# Mutating a minibinder against an aphid farnesol dehydrogenase-like protein

The target is farnesol dehydrogenase-like isoform X3 from Aphis craccivora.

Target sequence, possibly a single domain: MEKWNGKVAVVTGASSGIGEETCRQLVEKGMIVVGFARREDKLQVLEKDLKGKLGKFYYLKVDLCSEENILEAFDWVKKTLKSVDVLINNAGVWKYSDLLGNTNDWKQMFDTNVIGANICSREAIKIMEEIQIKEGHIININR

Starting binder sequence: MSEKEEREEELERLIKEYKELMELLEKIEESGDDDKGVKVEEIIEEMEDIHQKATRLLAEPYPNIKVTMAPFPFQ

Computed backbone of the complex, before any changes:
Amino acid sequence: MEKWNGKVAVVTGASSGIGEETCRQLVEKGMIVVGFARREDKLQVLEKDLKGKLGKFYYLKVDLCSEENILEAFDWVKKTLKSVDVLINNAGVWKYSDLLGNTNDWKQMFDTNVIGANICSREAIKIMEEIQIKEGHIININR
Amino acid sequence: MSEKEEREEELERLIKEYKELMELLEKIEESGDDDKGVKVEEIIEEMEDIHQKATRLLAEPYPNIKVTMAPFPFQ
């Protein structure tokens, strides 16, 4: 983990489940973490819990169905933190039970999982290329 | 055709395949099939694979960017 101390990670789907735990562990290991999620109240709790840890946690309220919202979020990261060393695409984790019986939920999850994650990867790659990153990572979380 | 144009064309094809799988999920949900959970899981796995391919395609020009798929990022 000292290899990643002070490095910048963006985590999507940061307010619950694997995304929340990922944020906690990366901050505890010394990374600067930016969590993207829609539920700002849960992100605020996470920020409070992580105060004083070795790393640092920031959050942004981001709707991954909105390209404009994603672009604004990555612009903030670039201007404020100057890097993205790791992107963790977590918002695309599917469970069959999450989709059962509601076609509108499937379409929204599709938009999040494919379009939003691809836009996030594109924007992270742009920043990585602009700073001539030595080693960048994009990690897609599967179920 | 340039390498950039080939990547863009392949990305469009992957997105189309993903949308076709989504339409298949809608049909399976409507069918009432007793084993639809197994079929849905198989389709989701294909969709995850397509997403990984799309991410690798976006990063292909940049050898310093590594793309992985994992159930948990610390493994």

All structures and effects on binding are computed rather than measured.

## N64→M and F72→H

In the binder's loops, N64 hydrogen-bonds to the target backbone at I133 and G136, and F72 rests against target I18 and Q25. Predicted affinity is essentially unchanged, so the starting design remains the running best. M64 keeps the backbone bond to G136, which may explain the tolerance, while H72 only grazes the target.

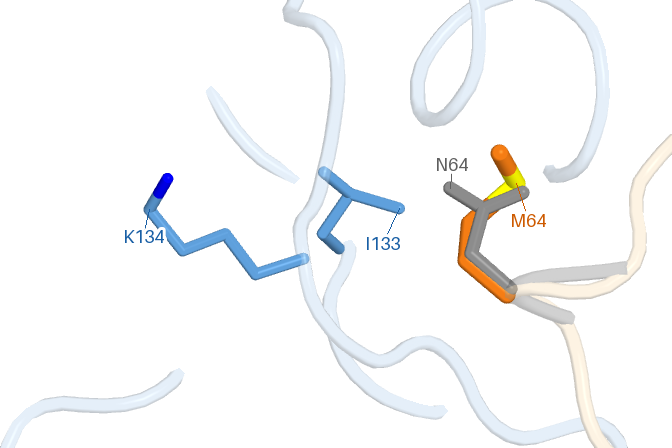
N64→M beside target I133 and K134, with the old side chain gray, the new one orange and target residues blue. Dashes in these pictures mark polar contacts in a single prediction; the text counts only contacts that most of the models share.

## K19→P and A70→V

K19, in the binder's first helix, touches target F110, while A70 in its strand pairs with target N140 and N142. Computed binding goes down sharply. P19 loses its contact, whereas V70 keeps the pairing. Proline, which disrupts helical hydrogen bonding, is the likelier cause.

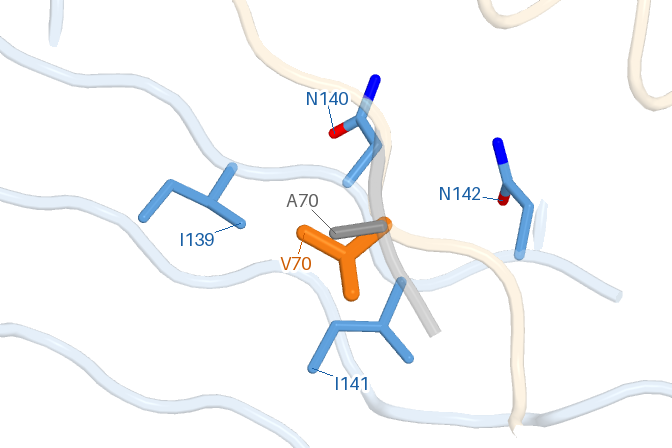
A70→V with target I139 to N142.

## H51→K and A70→S

H51, in the binder's second helix, lies against target N140, which also pairs with binder A70. The mutant is predicted to be tolerated and is not kept. K51 reaches target N113, V114 and A117, and S70 preserves the pairing, but the added contacts bring no evident benefit.

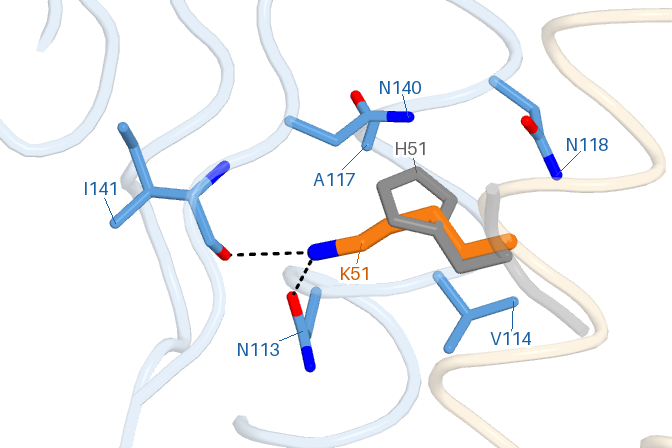
H51→K among target N113, V114, A117 and N140.

## Y18→W and F74→E

Y18, in the first helix, covers target F110 and V114, and F74 in the binder's tail meets target L26. This mutant comes out far behind in the prediction. W18 retains both partners, but E74 finds none. Either a charge near a hydrophobic patch or the bulkier ring could be responsible.

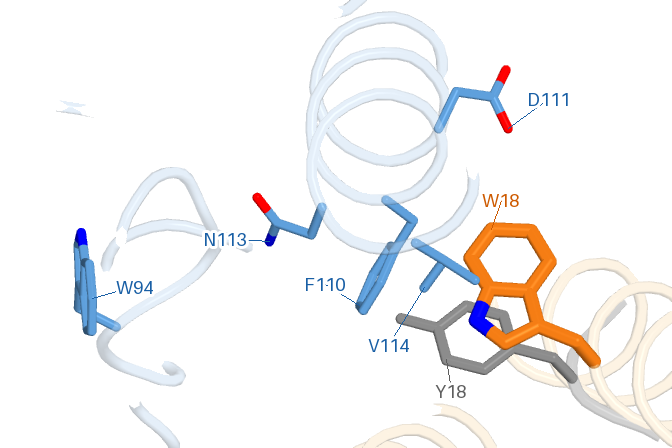
Y18→W near target F110, D111 and V114.

## E26→Q and E45→D

E26 in the first helix touches target T103 and W106, while E45 in the second has no stable partner. Predicted affinity is higher, and this becomes the running best. Q26 stays on W106, joined by binder M22, and D45 forms a salt bridge with target R143. The shorter acid may place its charge better, though neither mutation is tested alone.

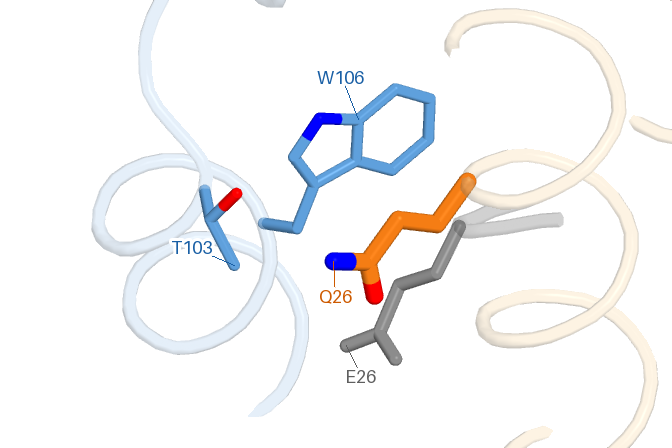
E26→Q beside target T103 and W106.

## K36→Y, H51→S and I65→M

K36 in the second helix makes no lasting contact, H51 meets target N140, and strand residue I65 nestles among target I125, M128 and I138. The combination is predicted to be very damaging. Y36 stays unengaged, S51 scarcely reaches N140, and M65 exchanges I138 for target E129. Looser packing at 51 or 65 is a plausible reason.

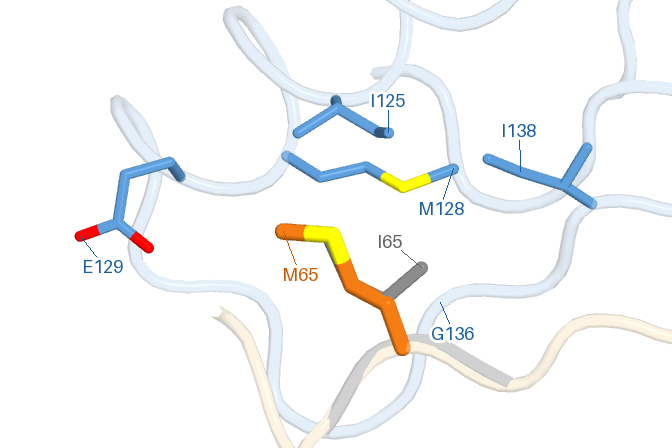
I65→M with target I125, M128, E129 and I138.

## E41→D, I44→P and L58→W

Along the second helix, E41 forms a salt bridge with target R143, I44 touches target W94 and R143, and L58 meets target N118. Computed binding falls steeply. W58 shifts to target R122, and binder positions 41, 45 and 48 lose their salt bridges to R143. Proline may distort the helix that presents these acids.

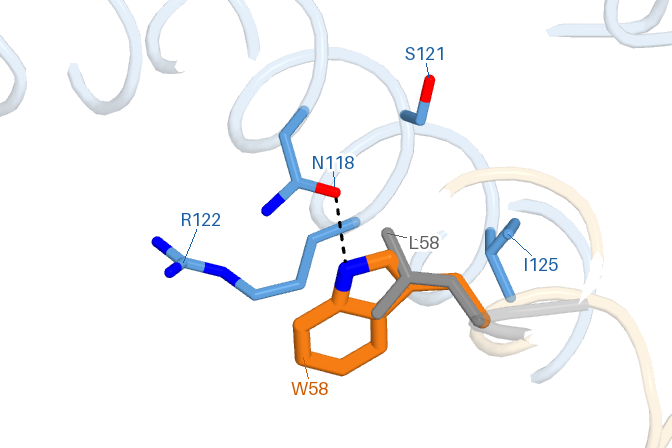
L58→W near target N118, S121 and R122.

## E29→L, E41→R and F74→Y

E29 in the first helix touches target W106, E41 pairs with target R143, and F74 contacts target M1 and L26. Predicted affinity is much lower. L29 keeps W106 and Y74 moves to target T22 and Q25, while R41 disengages and binder D45 loses its salt bridge. Repulsion between R41 and R143 may contribute.

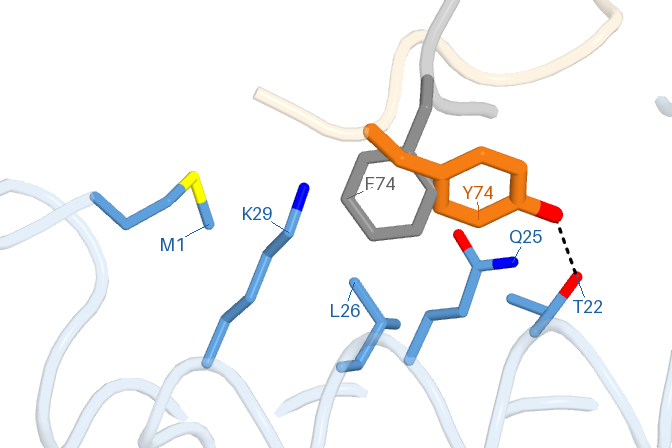
F74→Y with target M1, T22, Q25 and L26.

## E29→L, G37→R and H51→K

E29 lies against target W106 and H51 against target N140, while G37 in the second helix has no partner. Together the mutations are predicted to boost binding, and all are carried forward. L29 spans target L99 and W106, R37 reaches target Y96, and K51 makes only glancing contacts. Since H51→K appears earlier in a neutral mutant, the new packing at 29 or 37 seems the likelier source.

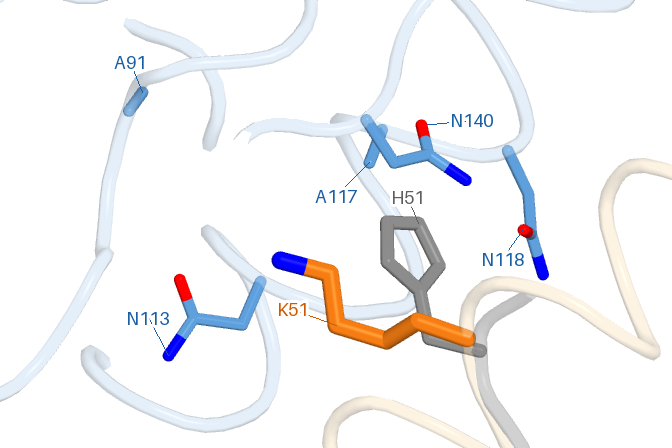
H51→K near target A91, N113 and N140.

## Y18→I, K19→W and F74→L

Binder Y18 and K19 share target F110, with Y18 also on V114, and F74 has no settled contact here. The mutant is predicted to diminish binding greatly. Neither I18 nor W19 holds F110, a loss that L74 apparently cannot offset by reaching target W4 and I139.

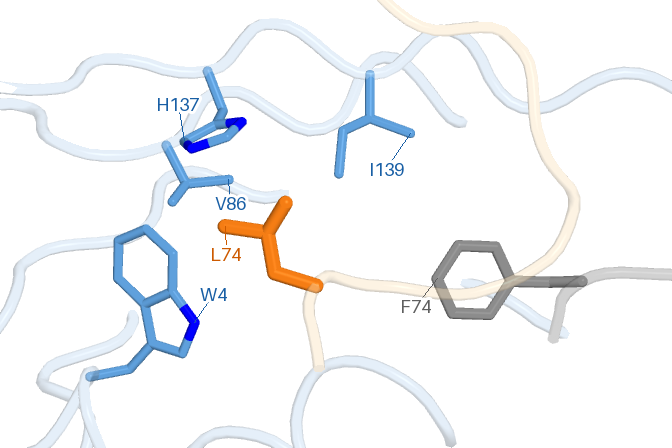
F74→L near target W4 and I139, with the old binder superimposed on the new pose.

## Y18→I, T55→I and V67→I

Y18 covers target F110 and V114. T55 in the second helix hydrogen-bonds to target N140 and touches target I138, which strand residue V67 brushes. Computed binding drops far below the running best. I67 settles against I138, but I18 gives up F110 and I55 cannot form the hydrogen bond. Either loss could account for the drop.

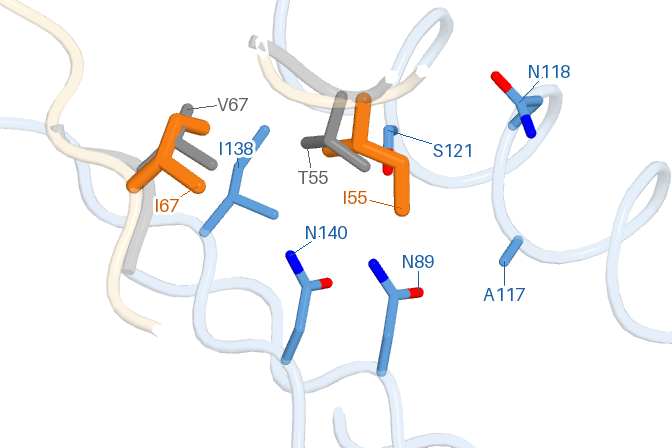
T55→I and V67→I with target S121, I138 and N140.

## I44→G, M47→I and E48→D

In the second helix, I44 touches target W94 and R143, M47 touches W94, and E48 meets target N142 and the R143 backbone. The mutant comes out ahead in the prediction and becomes the running best. I47 contacts target F110, D48 hydrogen-bonds to W94, and binder Y18 gains hydrogen bonds to target F110 and D111. Smaller side chains may let the helices seat more closely, although the individual effects are unresolved.

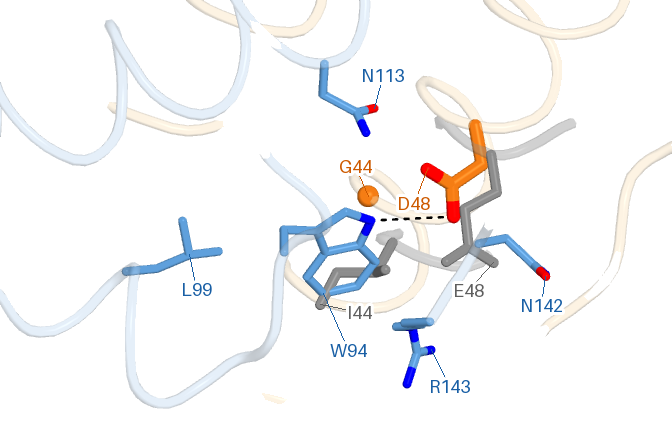
E48→D and I44→G around target W94, N142 and R143.

## Q26→E, A70→I and F72→I

Q26 touches target W106 and hydrogen-bonds to K107, A70 pairs with the target strand, and F72 meets target I18. Computed binding holds level, and the mutant is set aside. E26 forms a salt bridge with K107 and both isoleucines add contacts, but binder P73 loses its packing, perhaps cancelling the gains.

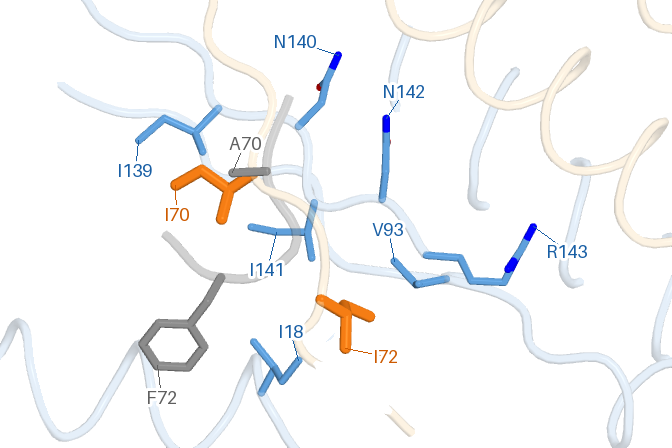
F72→I and A70→I near target I18, V93 and I139 to R143, with the old binder superimposed on the new pose.

## Q52→N, P71→K and Q75→N

Q52 in the second helix hydrogen-bonds to target N140. In the tail, P71 skims the target around R143, and Q75 is free. Predicted affinity is similar, leaving the running best in place. K71 leans on R143, and N52 keeps the hydrogen bond, suggesting that either amide serves.

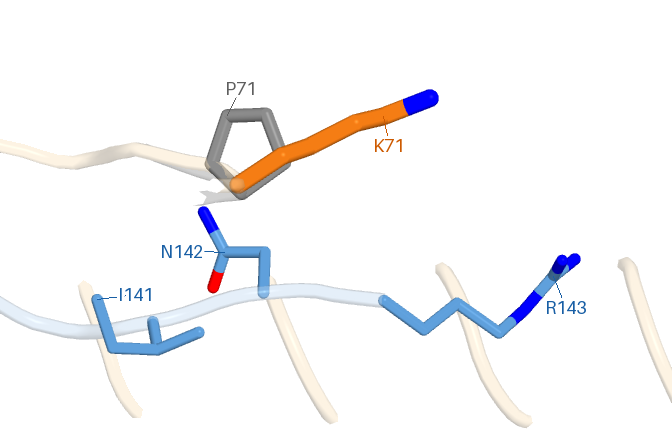
P71→K beside target I141, N142 and R143.

## F72→I and Q75→N

F72 rests on target I18, while Q75 has no partner. The pair is predicted to be tolerated, without earning a place. I72 maintains the I18 contact, so an aromatic ring appears unnecessary here.

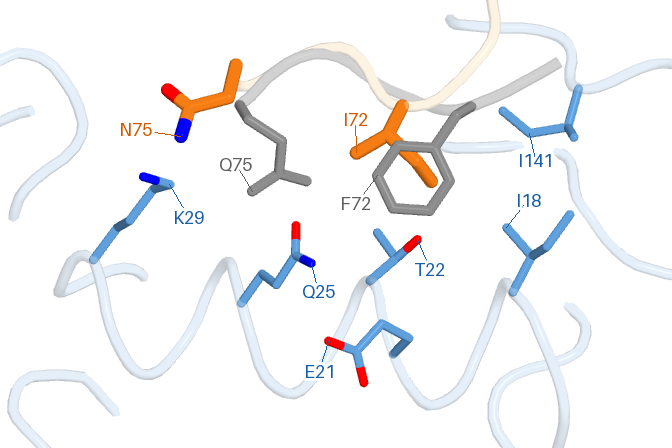
F72→I and Q75→N with target I18, T22 and Q25.

## K51→T, L58→E and F72→M

K51 contacts target N113, N140 and the I141 backbone, L58 lies across target N118, S121 and R122, and F72 meets target I18. Computed binding goes down. T51 retains only N113 and E58 only N118, whereas M72 still reaches I18. The reduced contact at 51 or 58 probably matters most.

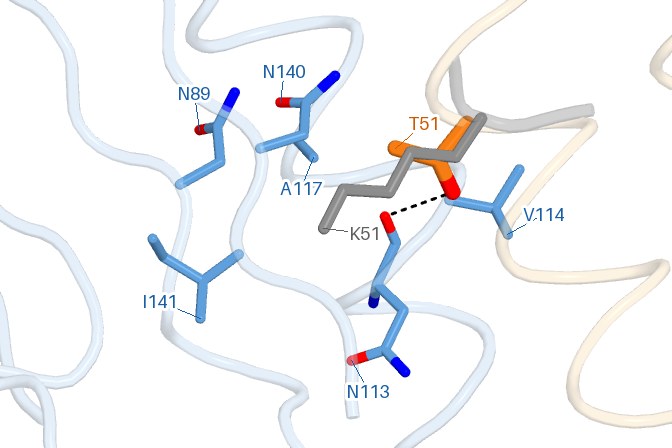
K51→T among target N113, N140 and I141.

## V40→A, A70→I and Q75→N

V40 in the second helix touches target Y96, A70 pairs with target N140 and N142, and Q75 is unengaged. The mutant ties with the running best in the prediction and is not adopted. A40 still meets Y96, and I70 adds target I139 and I141. Backbone pairing seems to matter more at 70 than side-chain size.

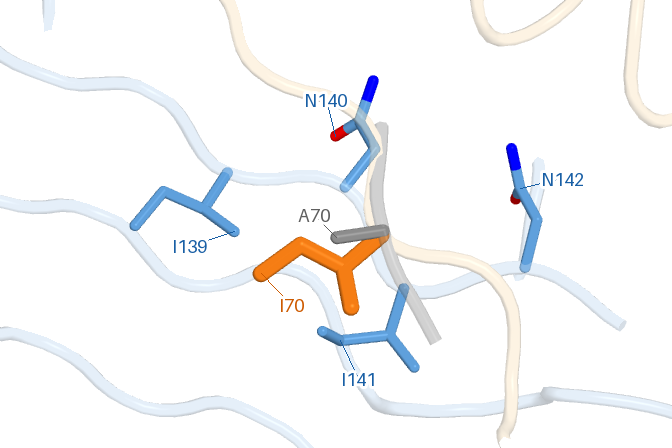
A70→I along target I139 to N142.

## L11→I, V40→L and Y62→Q

L11 in the first helix brushes target N118, V40 meets target Y96, and loop residue Y62 rests on target I125 and E129. Predicted affinity hardly moves, so the running best stands. I11 and L40 keep the same partners, and Q62 gains a hydrogen bond to E129 that may compensate for losing I125.

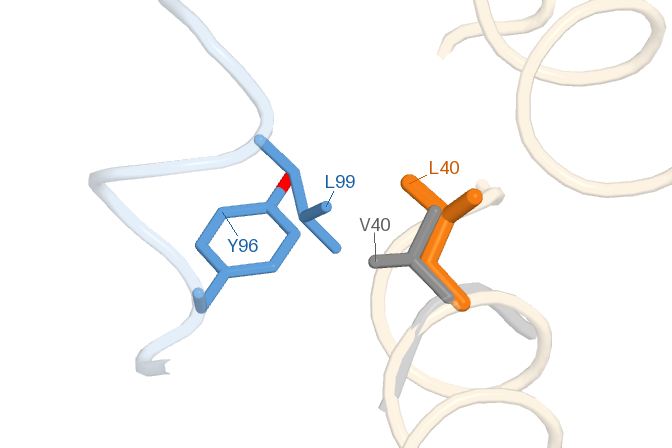
V40→L beside target Y96 and L99.

## The design carrying E26→Q, E29→L, G37→R, I44→G, E45→D, M47→I, E48→D and H51→K

The best design overall comes out far ahead of the start in the prediction, with a confidently modelled interface.

Its sequence: MSEKEEREEELERLIKEYKELMELLQKILESGDDDKRVKVEEIGDEIDDIKQKATRLLAEPYPNIKVTMAPFPFQ

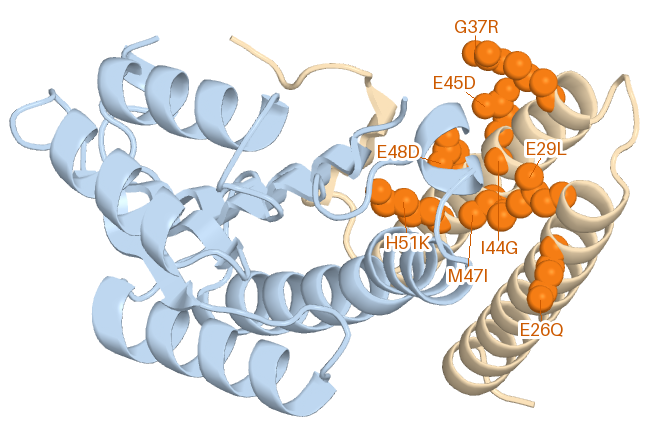
The final complex, with the target pale blue, the binder pale orange and side chains that differ from the start as orange spheres.

## What the predictions favor

The predictions favor a first helix that covers target L99, W106 and F110 with hydrophobic side chains at 22, 25 and 29. Tyrosine suits position 18, where it both packs and hydrogen-bonds.

In the second helix, they favor acids at 41 and 45 near target R143, arginine at 37 against target Y96, and the compact combination of G44, I47 and D48. Around target N140, the preferred binder has a long polar residue at 51, an amide at 52 and threonine at 55, with leucine further along at 58.

Binder residues 64 to 70 pair through their backbone with target G136 to N142, and binder I65 supplies hydrophobic packing. Positions 40, 70, 72 and 75 accept substitutions. The predictions argue against helical prolines, a positive charge at 41, short side chains at 51, and replacing binder Y18, L58 or F74, though each warning rests on mutants that carry several changes.